# Substitutions in a nanobody designed against Chlamydia trachomatis SSB

The target is the SSB domain of single-stranded DNA-binding protein from Chlamydia trachomatis serovar D.

Target sequence: MLFGYLVGFLAADPEERMTSGGKRVVVLRLGVKSRVGSKDETVWCRCNIWNNRYDKMLPYLKKGSSVIVAGELSLESYVGRDGSPQASISVSVDTLKFNS

Starting nanobody, numbered sequentially along the chain: QVKLQQSGGGLVQPGGSLRLSCAASESTLSGNVMGWYRQAPGNQRELVATILNPDNINYADSVKGRFTISRDNAKNTVYLQMNNLEPGDTAVYYCNLLEFELGKPPTDYWGQGTQVTVSS

Modelled complex:
């Protein structure tokens, strides 16, 4: 199991979705500041909340909210427009907390 | 265990003011949602106000412009300033802390309640 803790900010309000199989998921778009490279960069992560454990928290989550997200990490590789290999991070959320 | 100690209720005439206080122990306000709820006899408990931080404050429509929620993190205390009180504000007021802690689900903690009575 690849498990991690990410600290970042929400790029948008939480989005509630239904999968094709009829399962509810709440999606958070998390921006994580990166310290690699010569410039500040944001790593964008999709965080999926599959249970109702954090339903009480949802009304207080907004674009710009600073949060700590913990859960199982997934990496998806794809080819960028310039032909370079790219990756995106998804998180199956286990734990969610406000960072201030 | 988290404890919420309320103070500041009482009897007041219409148009008057009261300030409710709620001091938390064994938890901090930062990163958690504090709130005030009220319950009149025969009614369900209703939301009055919540605060996560200065940029995330919500009020019930019936109290907007008259009530102000605030907090003092150093004193670990949340306040409700109630101005221009009306008889319809008569209720038991409850402080709430919705705690977000790593490794467990969000948990509500409640104060003991304080009576606010608005009558001439």
């Amino acid at each position: 199991m690849l498990f991690g803790y990410l600290v970042g900010f929400l790029a948008a309000d939480p989005e509630e979705r239904m999968t094709s199989g009829g399962k509810r998921v709440v999606v958070l778009r998390l921006g994580v500041k990166s310290r690699v490279g010569s410039k500040d960069e944001t790593v964008w992560c999709r965080c999926n909340i599959w249970n109702n454990r954090y339903d009480k928290m949802l009304p207080y989550l907004k674009k710009g909210s600073s949060v700590i997200v913990a859960g199982e990490l997934s990496l998806e590789s794809y080819v960028g427009r310039d032909g370079s290999p790219q990756a995106s991070i998804s998180v199956s959320v286990d734990t969610l907390k406000f960072n201030s | 265990q988290v404890k919420l100690q309320q103070s500041g209720g009482g009897l007041v005439q219409p148009g008057g003011s009261l300030r409710l206080s709620c001091a938390a122990s064994e938890s901090t306000l930062s990163g958690n949602v504090m709130g005030w709820y009220r319950q009149a006899p025969g009614n369900q408990r209703e939301l009055v106000a919540t605060i996560l931080n200065p940029d995330n404050i919500n009020y019930a429509d019936s109290v907007k412009g008259r009530f102000t929620i605030s907090r003092d993190n150093a004193k670990n205390t949340v306040y409700l300033q109630m101005n221009n009180l009306e008889p319809g504000d008569t209720a038991v007021y409850y402080c709430n802390l919705l705690e977000f802690e790593l490794g467990k689900p969000p948990t509500d903690y409640w104060g003991q309640g304080t009576q606010v009575t608005v009558s001439s």

Every structure and every effect on binding described here comes from computation rather than experiment.

1. Binder S30 grazes target S100, and binder L52 rests against target F98. Is S30→F with L52→I positive, negative, or null for predicted affinity? Result: Strongly negative, most likely. No reliable bound structure emerges. Crowding near target S100 or a poorer fit against F98 could be responsible.

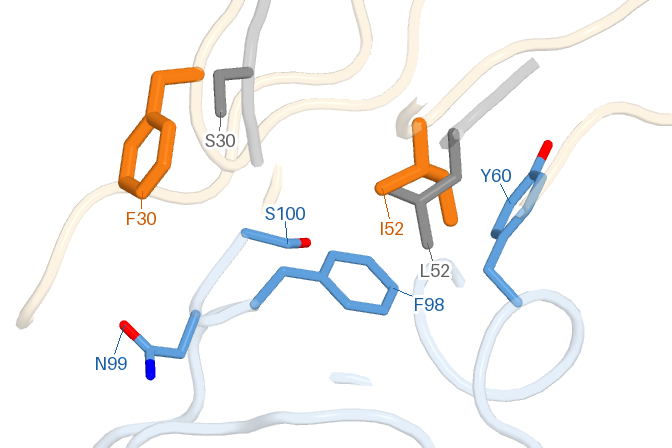
L52→I and S30→F near target Y60, F98, N99 and S100, with old side chains gray, new ones orange and target residues blue. The close-ups each come from a single predicted structure, whose polar contacts are dashed; only those that persist from model to model count as bonds in the text.

2. Binder T50 and K104 lightly touch target Y60 and Y54, respectively. Would swapping in T50→W and K104→D be an upgrade for binding? Result: No, a large predicted downgrade. The nanobody's placement becomes uncertain. Tryptophan may be too bulky here, but the charge reversal could also matter.

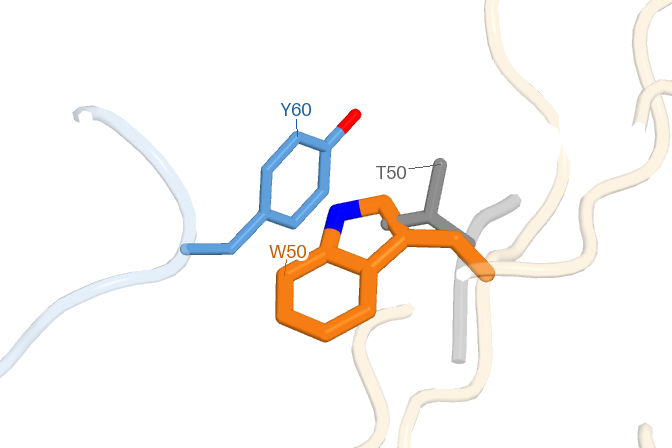
T50→W beside target Y60.

3. Binder F100 lies against target M57, K97 and F98, with a backbone hydrogen bond to K97, while binder D108 forms a salt bridge with target K56. Does F100→Q with D108→Q help, hurt, or make no difference? Result: It hurts predicted binding badly. There is no dependable complex, plausibly because glutamine supplies neither a hydrophobic ring nor a negative charge.

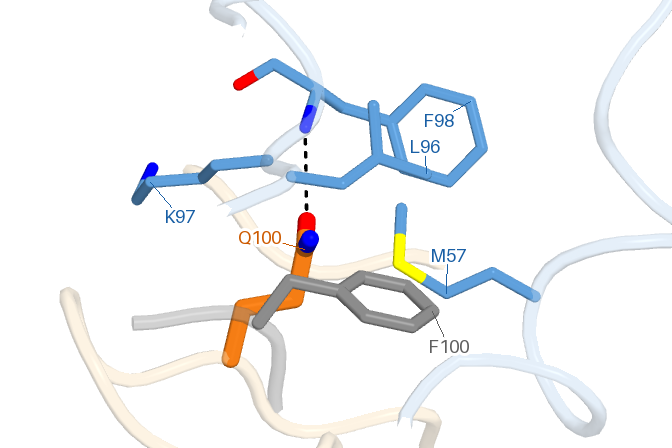
F100→Q among target M57, L96, K97 and F98.

4. Binder G103 and K104 skim target T95 and Y54, and binder D108 pairs with target K56. Does a candidate with G103→A, K104→L and D108→N retain, exceed, or fall short of the current lead's binding? Result: It is predicted to fall far short. Its contacts cannot be assigned. Asparagine keeps aspartate's size without its charge, making the salt bridge one suspect.

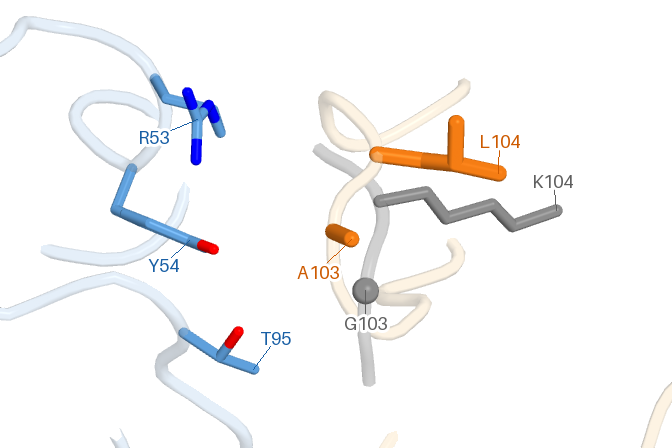
G103→A and K104→L near target R53, Y54 and T95.

5. Binder G31 brushes target F98 and S100, binder L52 meets that same F98, and binder D55 has no steady partner. Does G31→R with L52→I and D55→E outperform the current lead? Result: No, its modelled binding is far worse. No convincing arrangement forms. Arginine may need more room than glycine leaves, or isoleucine's earlier branching may spoil leucine's fit.

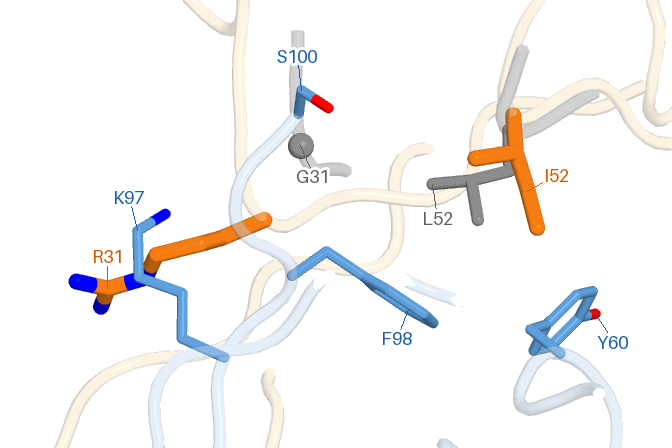
L52→I and G31→R, laid onto the earlier design's pose, near target Y60, K97, F98 and S100.

6. Binder T50 just reaches target Y60, and binder D108 bridges to target K56. After T50→M and D108→Q, does the nanobody attach better? Result: No, it is expected to attach much less well. The binding mode is unresolved. Losing the acid is again a possible cause, though methionine's effect cannot be separated from it.

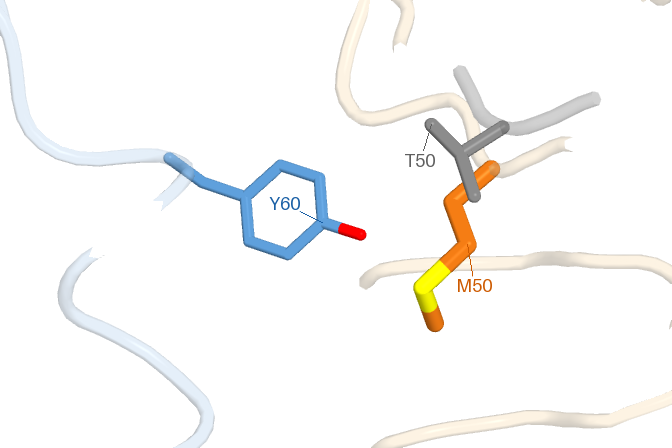
T50→M beside target Y60.

7. Binder M34 makes no lasting target contact, G103 grazes target T95, and binder P105 leans on target R53. Are M34→V, G103→F and P105→D together positive, negative, or null for predicted affinity? Result: Strongly positive, most likely, and all three enter the current lead. Binder F103 covers target F3, Y5 and T95, with a backbone hydrogen bond to T95. Binder D105 stays against target R53 and adds a salt bridge, while binder V34 has no steady contact. Target K97 gains a salt bridge to binder E101 but loses its backbone hydrogen bond with binder F100. Aromatic burial and charge pairing probably explain the gain, although no substitution is isolated.

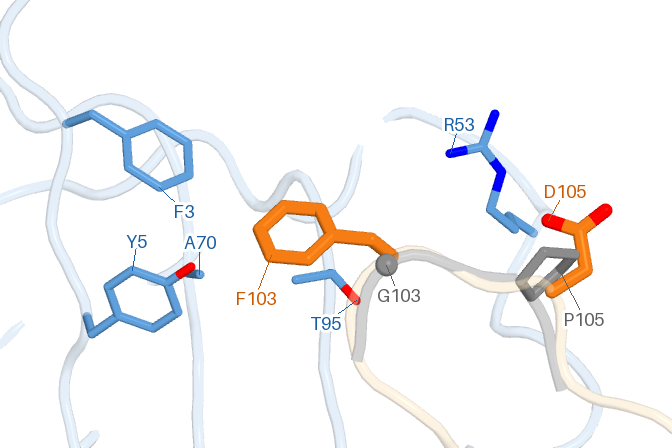
G103→F and P105→D with target F3, Y5, R53, A70 and T95.

8. Binder L52 contacts target F98, while binder D105 and D108 pair with target R53 and K56. Would swapping in L52→W, D105→Y and D108→Y be an upgrade? Result: No, a steep computed downgrade. No trustworthy complex remains, perhaps because the candidate gives up both acids while adding bulky rings.

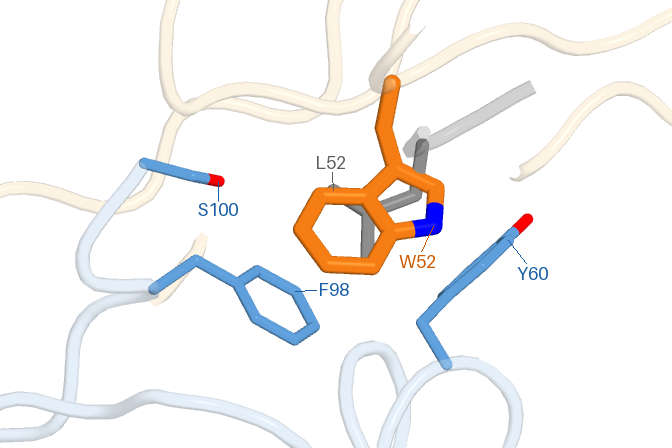
L52→W near target Y60, F98 and S100.

9. Binder G31 skims target F98 and S100, and binder F103 sits on target F3, Y5 and T95. Does G31→D with F103→Y help, hurt, or leave binding unchanged? Result: It hurts, by prediction. Binder D31 presses against target F98 and S100, hydrogen-bonding to the latter. Binder Y103 keeps target F3 and the backbone bond to T95, but trades packing against Y5 and T95 for A70. Binder N56 and L102 lose their packing with target K62 and T95, respectively. The added hydroxyl may shift the loop, outweighing the new contacts.

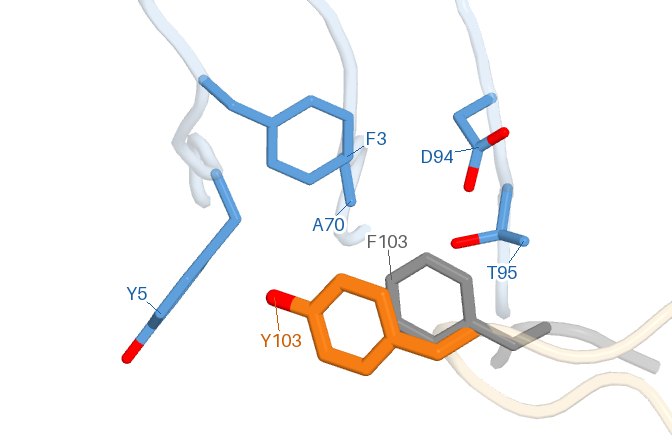
F103→Y among target F3, Y5, A70, D94 and T95.

10. Binder V33 meets target Y60, binder L52 meets target F98, and binder L102 nestles among target I68, T95, L96 and K97. Does V33→M with L52→V and L102→F outperform the current lead? Result: No, it underperforms severely in the prediction. Without a credible structure the cause is unclear, but these hydrophobic sites may be selective about size.

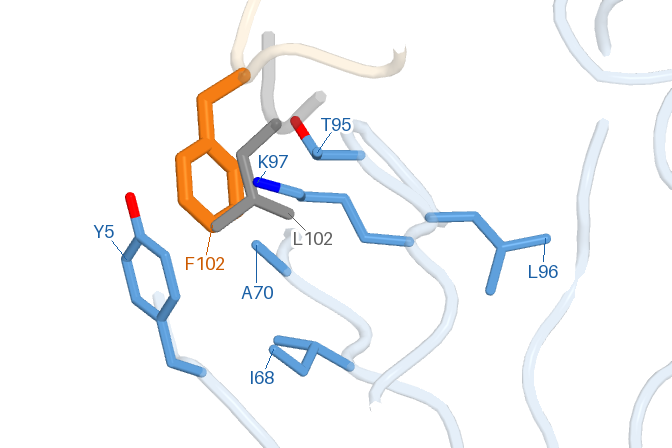
L102→F among target Y5, I68, A70, T95, L96 and K97.

11. Binder N56 hydrogen-bonds to the backbone of target Y60 and touches K62, while binder F100 contacts target M57, K97 and F98. Does N56→Y with F100→W retain, exceed, or fall short of the current lead's binding? Result: It falls far short, as modelled. Its orientation is uncertain. The larger side chains may not fit, and tyrosine is unlikely to reproduce asparagine's hydrogen bond.

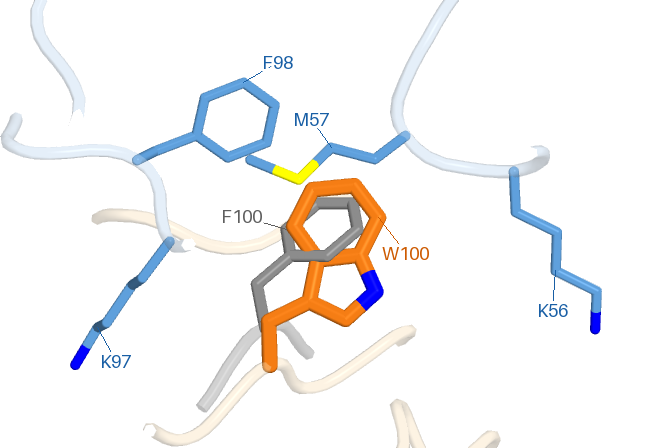
F100→W near target K56, M57, K97 and F98.

12. Binder L52, F100 and L102 together cover target M57, I68 and T95 through F98. After L52→I, F100→N and L102→A, does the nanobody attach better? Result: No, predicted attachment is much weaker. No clear docking position is found, probably because asparagine and alanine offer far less nonpolar surface, though isoleucine may contribute.

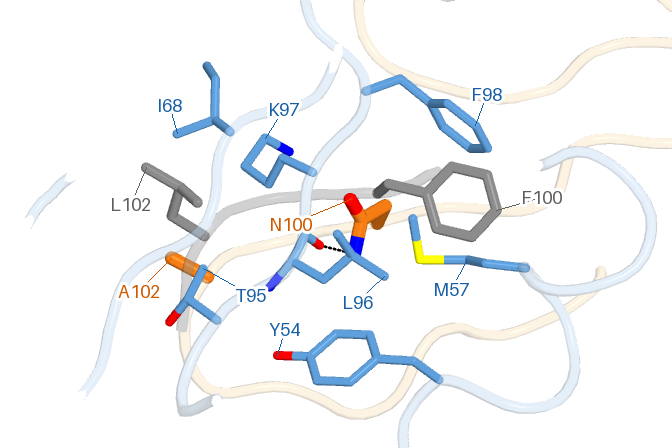
F100→N and L102→A with target Y54, M57, I68 and T95 through F98.

13. Binder L102 lies by target I68 and T95 through K97, binder F103 by target F3, Y5 and T95, and binder D108 pairs with target K56. Are L102→W, F103→Y and D108→E positive, negative, or null for predicted affinity? Result: Very negative, most likely. The complex is poorly defined. Tryptophan may overfill leucine's site, and even the two conservative substitutions could disturb the geometry.

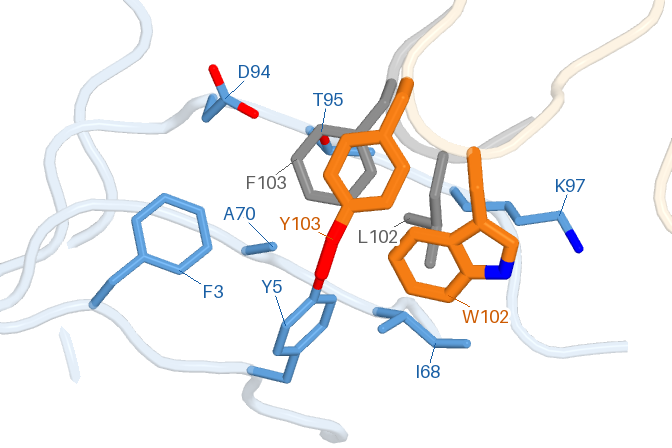
L102→W and F103→Y near target F3, Y5, I68, A70, D94, T95 and K97.

14. Binder S30 brushes target S100, and binder N56 engages the target's Y60 backbone and K62. Would swapping in S30→H and N56→I be an upgrade? Result: No, a predicted downgrade. Binder H30 settles against target S100, and binder I56 and L52 against target Y60, but the hydrogen bond disappears. Binder F103 also exchanges target Y5 for A70. The added packing seemingly cannot repay these losses.

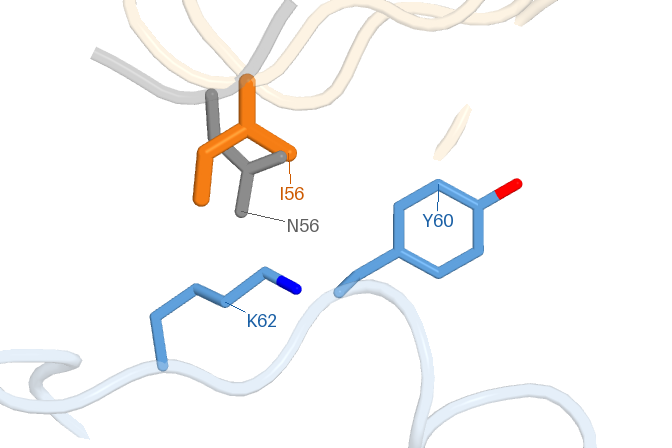
N56→I beside target Y60 and K62.

15. Binder T50 grazes target Y60, and binder F103 covers target F3, Y5 and T95. Is T50→N with F103→W helpful, harmful, or neutral? Result: It helps predicted binding, and both substitutions join the current lead. Binder N50 hydrogen-bonds to target Y60. Binder W103 keeps phenylalanine's contacts, reaches target D94 and hydrogen-bonds to Y5. The amide and the broader ring with its NH donor may both contribute.

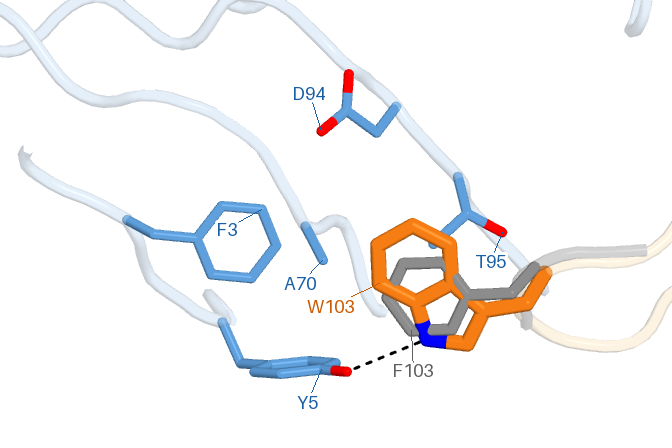
F103→W among target F3, Y5, A70, D94 and T95.

16. Binder E99 has no stable target partner, while W103 engages target F3, Y5, D94 and T95. Does E99→R with W103→F retain, exceed, or fall short of the current lead's binding? Result: It is computed to fall short. Phenylalanine loses target D94 and the hydrogen bond to Y5. Binder E101 loses its salt bridge to target K97, and binder L102 its contact with target L96. This supports a role for tryptophan, although arginine could unsettle the loop indirectly.

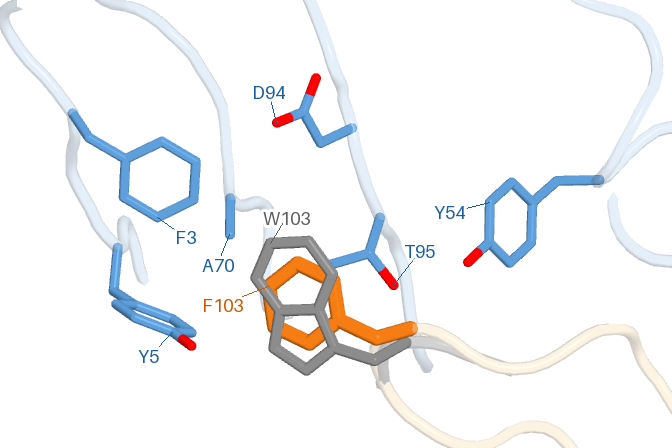
W103→F with target F3, Y5, Y54, A70, D94 and T95.

17. Binder N56 hydrogen-bonds to the target's Y60 backbone, and binder K104 skims target R53 and Y54. Does N56→T with K104→N outperform the current lead? Result: No, it is predicted to underperform. Binder T56 only brushes target Y60 and K62, and binder N104 remains peripheral. Binder W103 gains target A70 but loses its hydrogen bond to Y5. Threonine may be too short to reach the backbone as asparagine does.

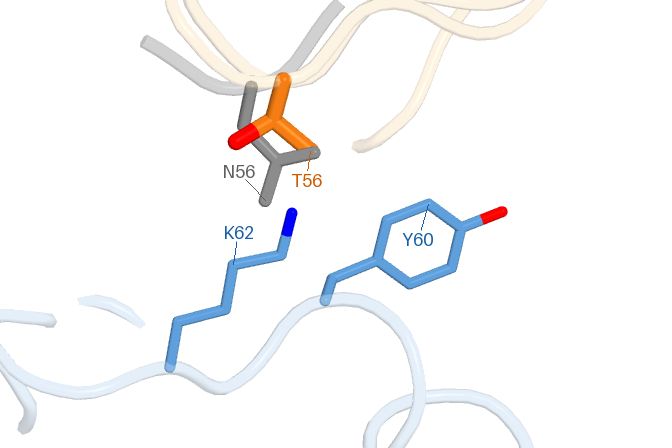
N56→T beside target Y60 and K62.

The best design is candidate 15, which carries M34→V, T50→N, G103→W and P105→D. It has a confidently modelled interface and is predicted to bind far better than the start.

Final sequence: QVKLQQSGGGLVQPGGSLRLSCAASESTLSGNVVGWYRQAPGNQRELVANILNPDNINYADSVKGRFTISRDNAKNTVYLQMNNLEPGDTAVYYCNLLEFELWKDPTDYWGQGTQVTVSS

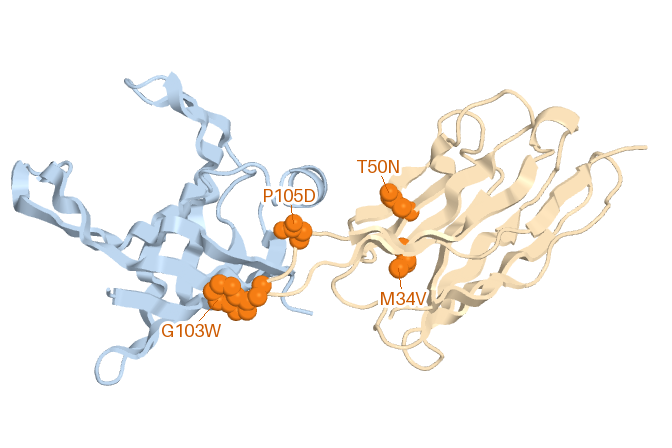
The final complex, with the target pale blue, the binder pale orange and side chains that differ from the start as orange spheres.

The predictions favor a CDR3 loop with a hydrophobic center: F100 against target K56, M57 and F98, L102 against target I68 and T95 through K97, and an aromatic at 103, preferably tryptophan, against target F3 and Y5. Around it they favor acids, with binder E101, D105 and D108 meeting target K97, R53 and K56, respectively. Binder asparagines at 50 and 56 supply hydrogen bonds to target Y60, while binder V33 and L52 provide compact packing against target Y60 and F98.

The predictions disfavor candidates that neutralize binder D108, reshape L52, F100 or L102, replace N56, or put tyrosine at 103. Because every candidate combines substitutions, these single-position preferences remain inferences.